Side-chain edits in a helical minibinder against a bacterial response regulator receiver

The starting design was a 76-residue minibinder, modelled with two helices lying against a bacterial response regulator receiver.

Target sequence: MSLLSKIRTTLTTHKADLSGHPHDDFVDRRRRKRLNALAGSRVLIIDDSKTVCSMLGRMLRQNQYDVAVAYNGETGLRMIKEQLPELIFLDIVLPGINGFQVLRALRKSPMTKNIPVIMISGNAQATEKYYAERIGADDFMKKPFTRADVFHRMETFINNHRRLTRMAS

Starting design: NKEERIIKEIDQKFPQIDYLEAKLEKLEEEEEEEDEDEDEEDEEEKNEIKKKMTQLYKQILMLMKKLREVIEEENQ

Structure prediction before any mutation:
Amino acid sequence: MSLLSKIRTTLTTHKADLSGHPHDDFVDRRRRKRLNALAGSRVLIIDDSKTVCSMLGRMLRQNQYDVAVAYNGETGLRMIKEQLPELIFLDIVLPGINGFQVLRALRKSPMTKNIPVIMISGNAQATEKYYAERIGADDFMKKPFTRADVFHRMETFINNHRRLTRMAS
Amino acid sequence: NKEERIIKEIDQKFPQIDYLEAKLEKLEEEEEEEDEDEDEEDEEEKNEIKKKMTQLYKQILMLMKKLREVIEEENQ
């Protein structure tokens, strides 16, 4: 999508659409397609809640992502090294090593330091966000979350080649 | 005040974590020298360092919960 197309879309949604469509009382919210990375892009979810993992995993798989799940931080770190996911959703509260510790380990390793990480918390305090960002989180998502929450945040990491990367901005 | 003390306590954990990380990295570099006897003693030391780091991160989370409780009490 060109820059001019993005500008027109913004102007259209900002003003009531009185376009040349003969009877178009309907503004198609789906006109803005979700931007997705290449099909099969690898995403890892690290969260001890099977419900969260199932729900988030379903959302991602419906958009053609290849999703792996870890229910604790130790398993998550092992899977990161073995599979090198392209983006990670990481819960702060985990049994054993917690999400801050996982995040720090990722940022200290040259192989994983550039993987985008979205932290998840049911307790989205400014303090948690501050320390997550200090350790190296790229974004912060509160529970509960919607599909829009998930994909709007992921879109910030998609580069011009449809790949997930930390340095897209 | 209580909020500032808790934040300071959280912040004090990070230099301790940095020290332990540097120590762990140094032991991992020595492992490449292929001294098998040292590797066994170094492995036990690495595990102890990892345990200390895990405890520090648990303390950080506990202090964040405590900070939330203090803020909520002051808002009542």

On the binder's first helix, I10, D11 and F14 gathered around target Y131 and R134, while D18 and E21 faced a basic patch formed by target R104 and K108. On the second, T54, Y57, L61 and M64 followed a surface running from target I97, N98 and Q101 across F100 to T127 and E128. All structures and outcomes described here were computed, and none was measured.

The first mutant carried Y57V, and its complex was predicted to be far less stable. The tyrosine had rested against target F100, Q101 and R104 and made a backbone hydrogen bond with N98. With valine, the binder could not be placed reliably, perhaps because so short a side chain cannot span that surface.

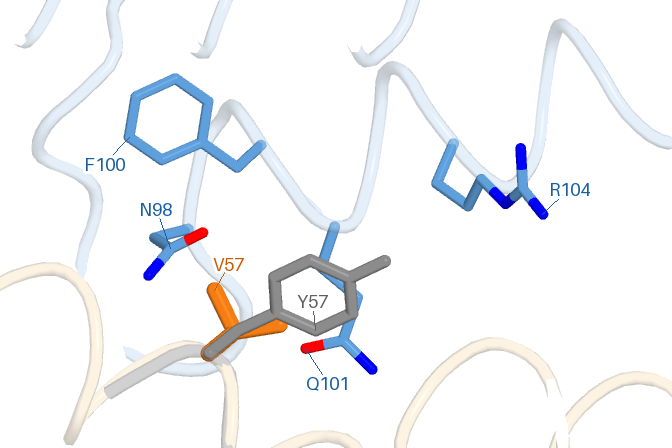
Y57V overlaid on the earlier pose, with the old side chain gray, the new one orange, and target N98, F100, Q101 and R104 blue. In every panel, a dashed line is a polar contact in that particular model; a bond that most other predictions lack is treated as absent in the text.

For E21K together with T54F, predicted binding deteriorated sharply. Binder E21 had formed salt bridges with target R104 and K108, and binder T54 a hydrogen bond with target Q101. No dependable pose emerged. Lysine could repel the basic patch and phenylalanine lacks threonine's hydroxyl, but the two effects could not be separated.

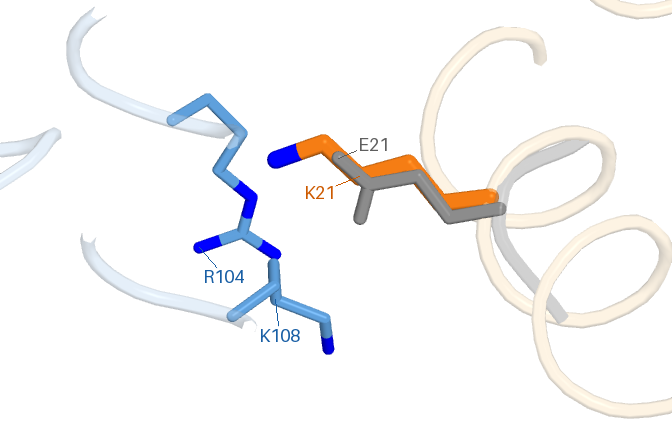
E21K overlaid on the earlier pose, beside target R104 and K108.

The effect of Y57W, judged against the starting design, was a reduction in predicted binding. Tryptophan still met target F100, Q101 and R104, but the backbone hydrogen bond with N98 disappeared. Binder T54 also lost its hydrogen bond, and binder E21 and M64 their packing against target R104 and E128 respectively, suggesting that the larger ring had shifted the fit.

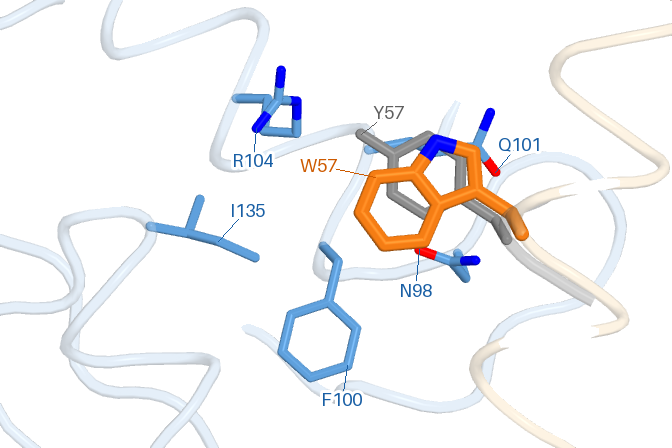
Y57W among target N98, F100, Q101, R104 and I135.

Upon K58N, the complex was predicted to form about as readily as before. The lysine had only grazed target G96 and N98, whereas asparagine made a hydrogen bond to N98. That bond brought no evident advantage here, and the starting sequence remained the working design.

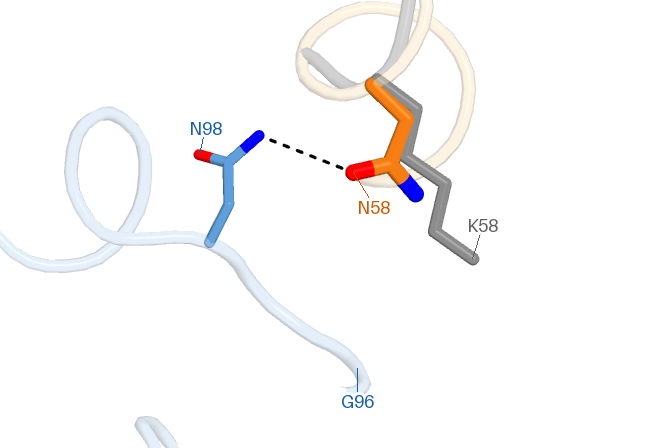
K58N beside target G96 and N98.

With Y57W and K58N combined, the modelled complex became more stable. Binder N58 again bonded to target N98, while W57 now retained the tyrosine's contacts, including the backbone hydrogen bond, and also reached target I135. Since neither edit had helped alone, asparagine may have held the helix where the larger ring could fit. Both were carried forward.

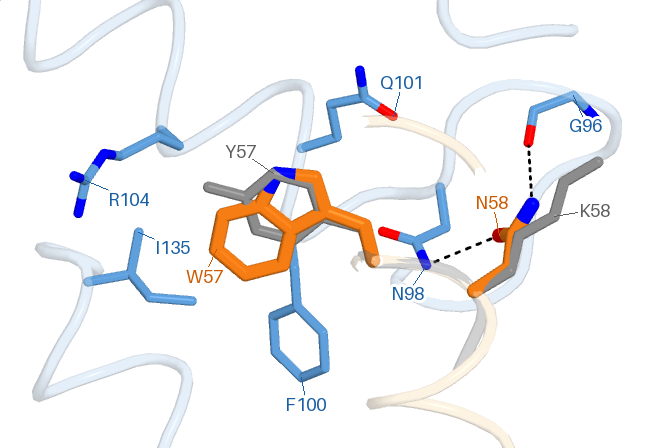
Y57W and K58N with target N98, F100, Q101, R104 and I135.

For L61H, the result was a steep fall in predicted binding. In the working design, the leucine lay against target V93 and N98, but the mutant had no trustworthy pose. A polar imidazole probably suited this partly hydrophobic site poorly.

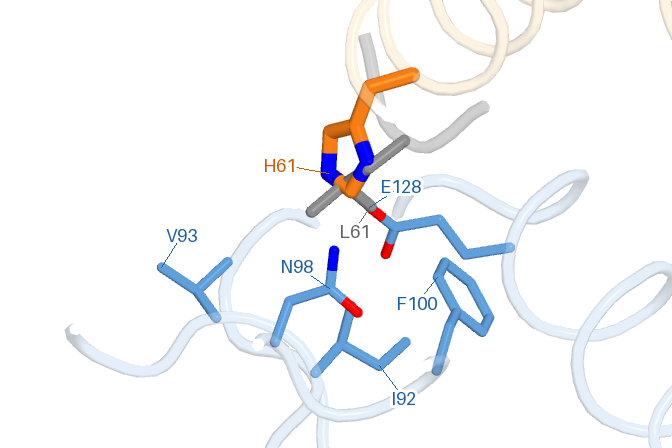
L61H near target I92, V93, N98 and F100.

Relative to the working design, T54P greatly reduced computed binding. Threonine had touched target I97 and hydrogen-bonded to Q101, and proline kept neither contact. Binder W57 lost its backbone hydrogen bond, and binder F14 and E21 their packing against target R134 and R104. Proline lacks the amide hydrogen that a helix needs, so distortion may explain these wider losses.

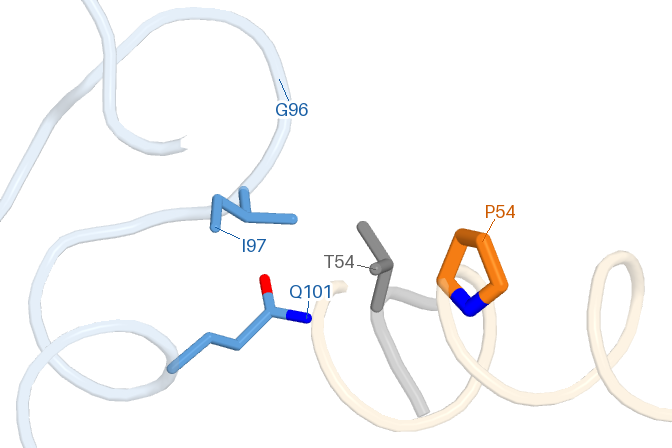
T54P beside target G96, I97 and Q101.

Upon N58A, the complex was expected to form far less readily. Alanine gave up the hydrogen bond to target N98, the hydrogen bonds of binder T54 and W57 vanished too, and binder F14 left target R134. This resembled Y57W alone, supporting the inference that tryptophan depended on its asparagine neighbour.

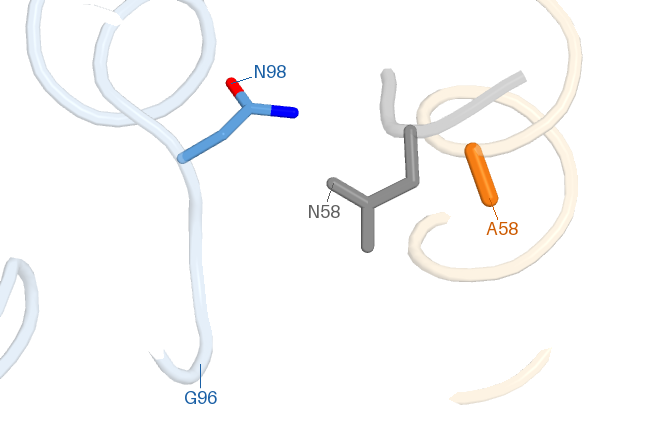
N58A beside target G96 and N98.

When the binder acquired F14Y, the predicted complex was much less stable. Phenylalanine had nestled against target Y131 and R134. The added hydroxyl may have lacked room or a polar partner, although without a reliable pose the cause remained uncertain.

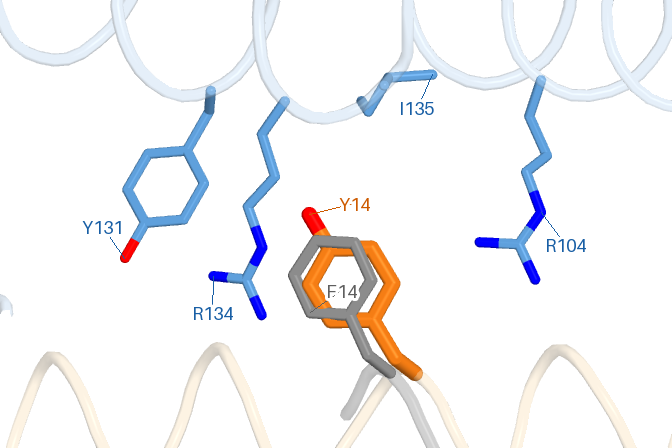
F14Y among target R104, Y131, R134 and I135.

With W57Q, predicted binding deteriorated severely, and no convincing placement was found. The indole had covered target F100, Q101, R104 and I135. Glutamine can form hydrogen bonds, but presumably could not replace that broad, flat surface.

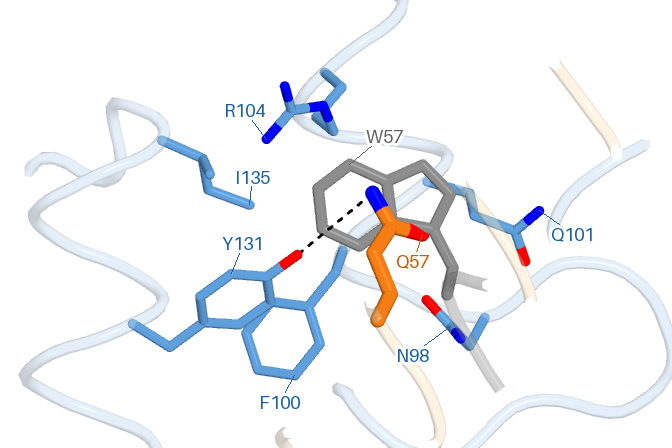
W57Q among target N98, F100, Q101, R104 and I135.

The effect of K65F was an improvement in predicted binding. Lysine had made no lasting contact, whereas phenylalanine settled against target V93. The ring plausibly extended the hydrophobic face of the second helix, one turn beyond binder L61. The edit joined the working design.

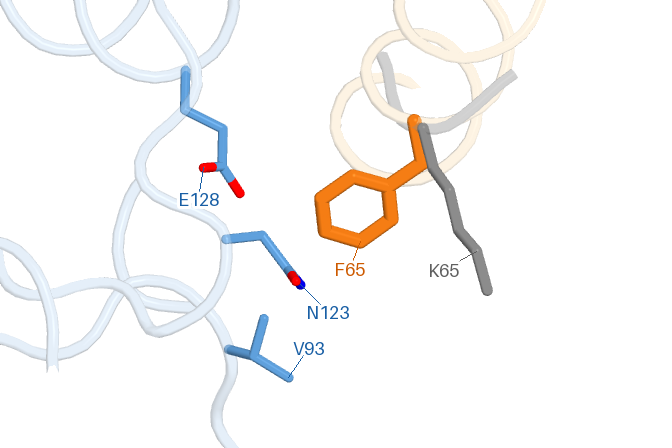
K65F near target V93, N123 and E128.

After E4L, the modelled complex formed about as readily as before. The glutamate had not engaged the target consistently, and the new leucine met the target's own L4. This peripheral contact apparently added little, and the edit was not retained.

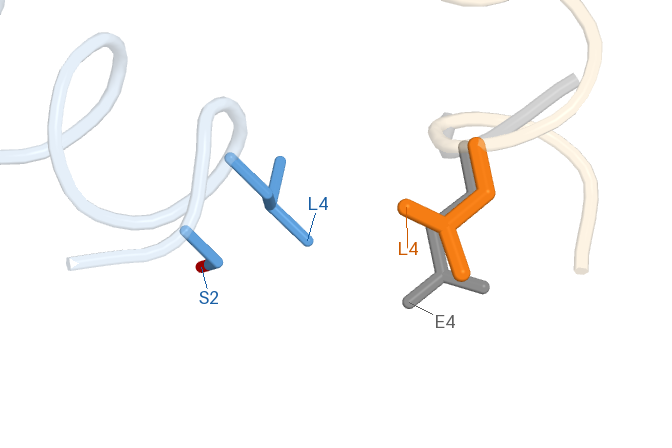
Binder edit E4L beside target S2 and L4.

With E21Y in the binder, the complex was predicted to be less stable. Tyrosine still lay along target R104 and K108, but could not preserve the glutamate's salt bridge to R104. Because the packing survived, the negative charge seemed to be what mattered at this basic patch.

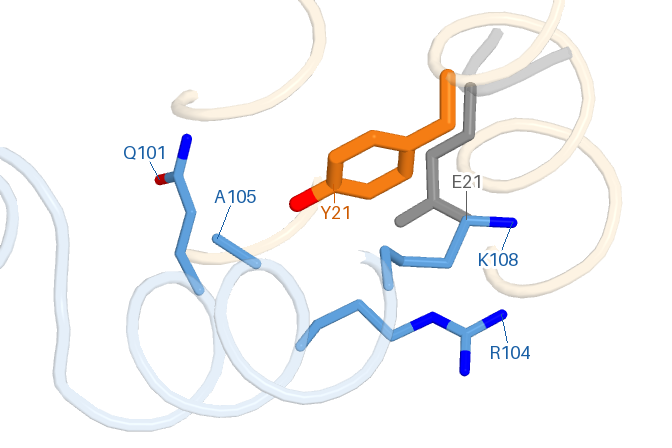
E21Y near target Q101, R104, A105 and K108.

For W57L, the outcome was a large loss of predicted binding. The mutant could not be positioned with any certainty. Leucine is hydrophobic but smaller than tryptophan, so hydrophobicity alone appeared insufficient for the surface between target N98 and I135.

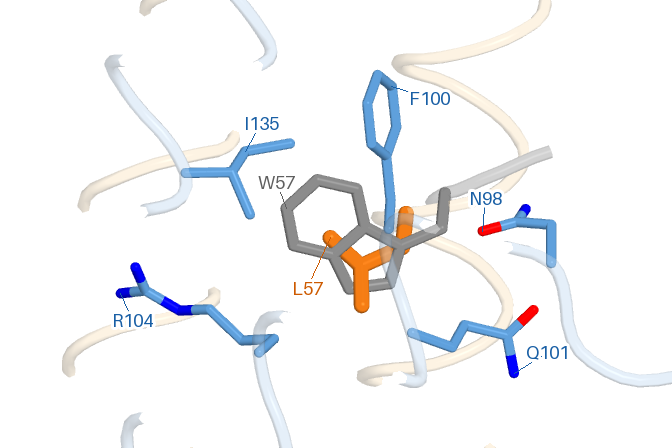
W57L among target N98, F100, Q101, R104 and I135.

Judged against the working design, M64V improved computed binding. Valine kept the methionine's contacts with target T127, E128 and Y131 but gave up F100, which binder I60 now touched instead. The shorter side chain may have let the helix seat more snugly. This edit was also carried forward.

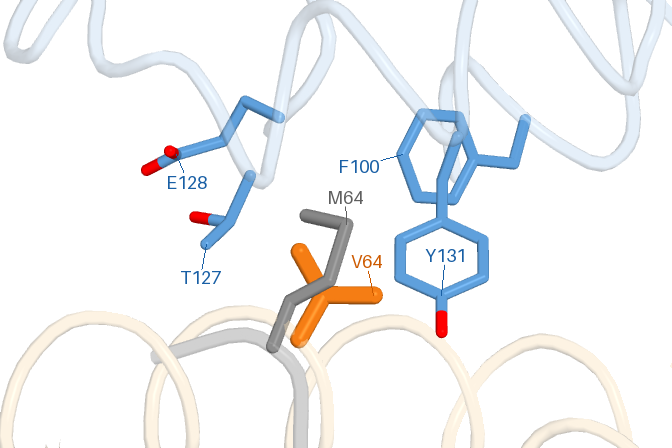
M64V among target F100, T127, E128 and Y131.

Upon W57L, now in the design containing V64, the complex was predicted to form far less readily. This time a pose was obtained, in which leucine touched target Q101 and R104 but lost F100, I135 and the backbone hydrogen bond with N98. The pattern fitted a need for the reach of a large aromatic ring.

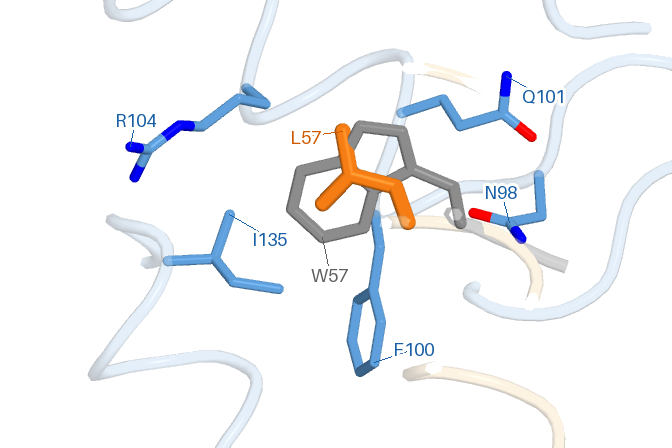
W57L with target N98, F100, Q101, R104 and I135.

When L61F and I71Y were introduced together, the modelled complex was far less stable. Binder F61 kept the leucine's contacts with target I92, N98 and F100 and added V93. Binder Y71 leaned on target T127, where isoleucine had only brushed target I7, L11 and T127. Elsewhere, binder F65 lost target V93, and binder V64 replaced I60 against target F100. The added bulk may have displaced useful packing, but neither edit could be singled out.

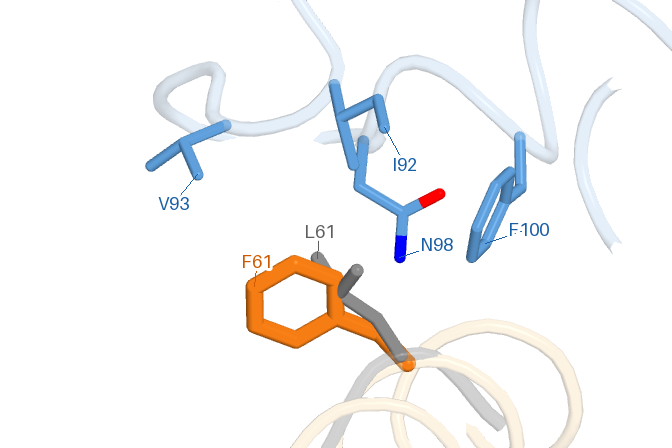
L61F among target I92, V93, N98 and F100.

The best design overall carried Y57W, K58N, M64V and K65F, and was predicted to bind far better than the start.

Final design: NKEERIIKEIDQKFPQIDYLEAKLEKLEEEEEEEDEDEDEEDEEEKNEIKKKMTQLWNQILMLVFKLREVIEEENQ

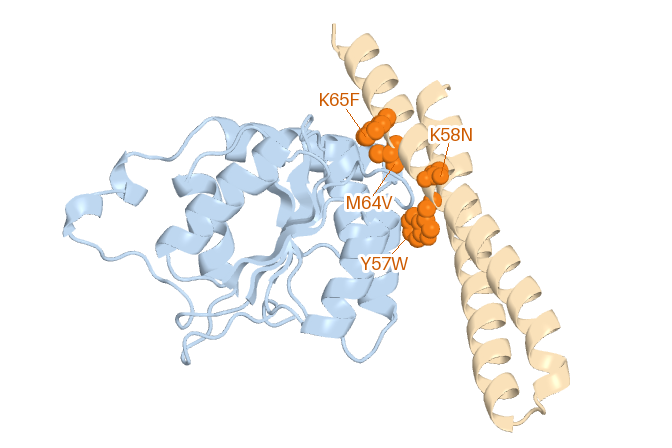
The whole final complex, with the target pale blue, the binder pale orange, and side chains that differ from the start as orange spheres.

Taken together, the predictions favored a binder with a large aromatic residue at position 57, lying across target F100, Q101 and R104. Tryptophan served best, but only alongside asparagine at 58 to engage target N98, while threonine at 54 supplied a hydrogen bond to target Q101. Further along the helix they favored a fitted hydrophobic face, with binder I60 and L61 against target F100, a compact valine at 64, and phenylalanine at 65 reaching target V93. On the first helix they preferred phenylalanine at 14 beside target Y131 and R134, and an acidic residue at 21 opposite target R104 and K108.

The changes to avoid, according to the same predictions, were smaller nonaromatic residues at binder position 57, loss of the asparagine beside the tryptophan, proline at 54, more polar rings at 14 or 61, and removal of the negative charge at 21. Enlarging 61 and 71 together was also disfavored.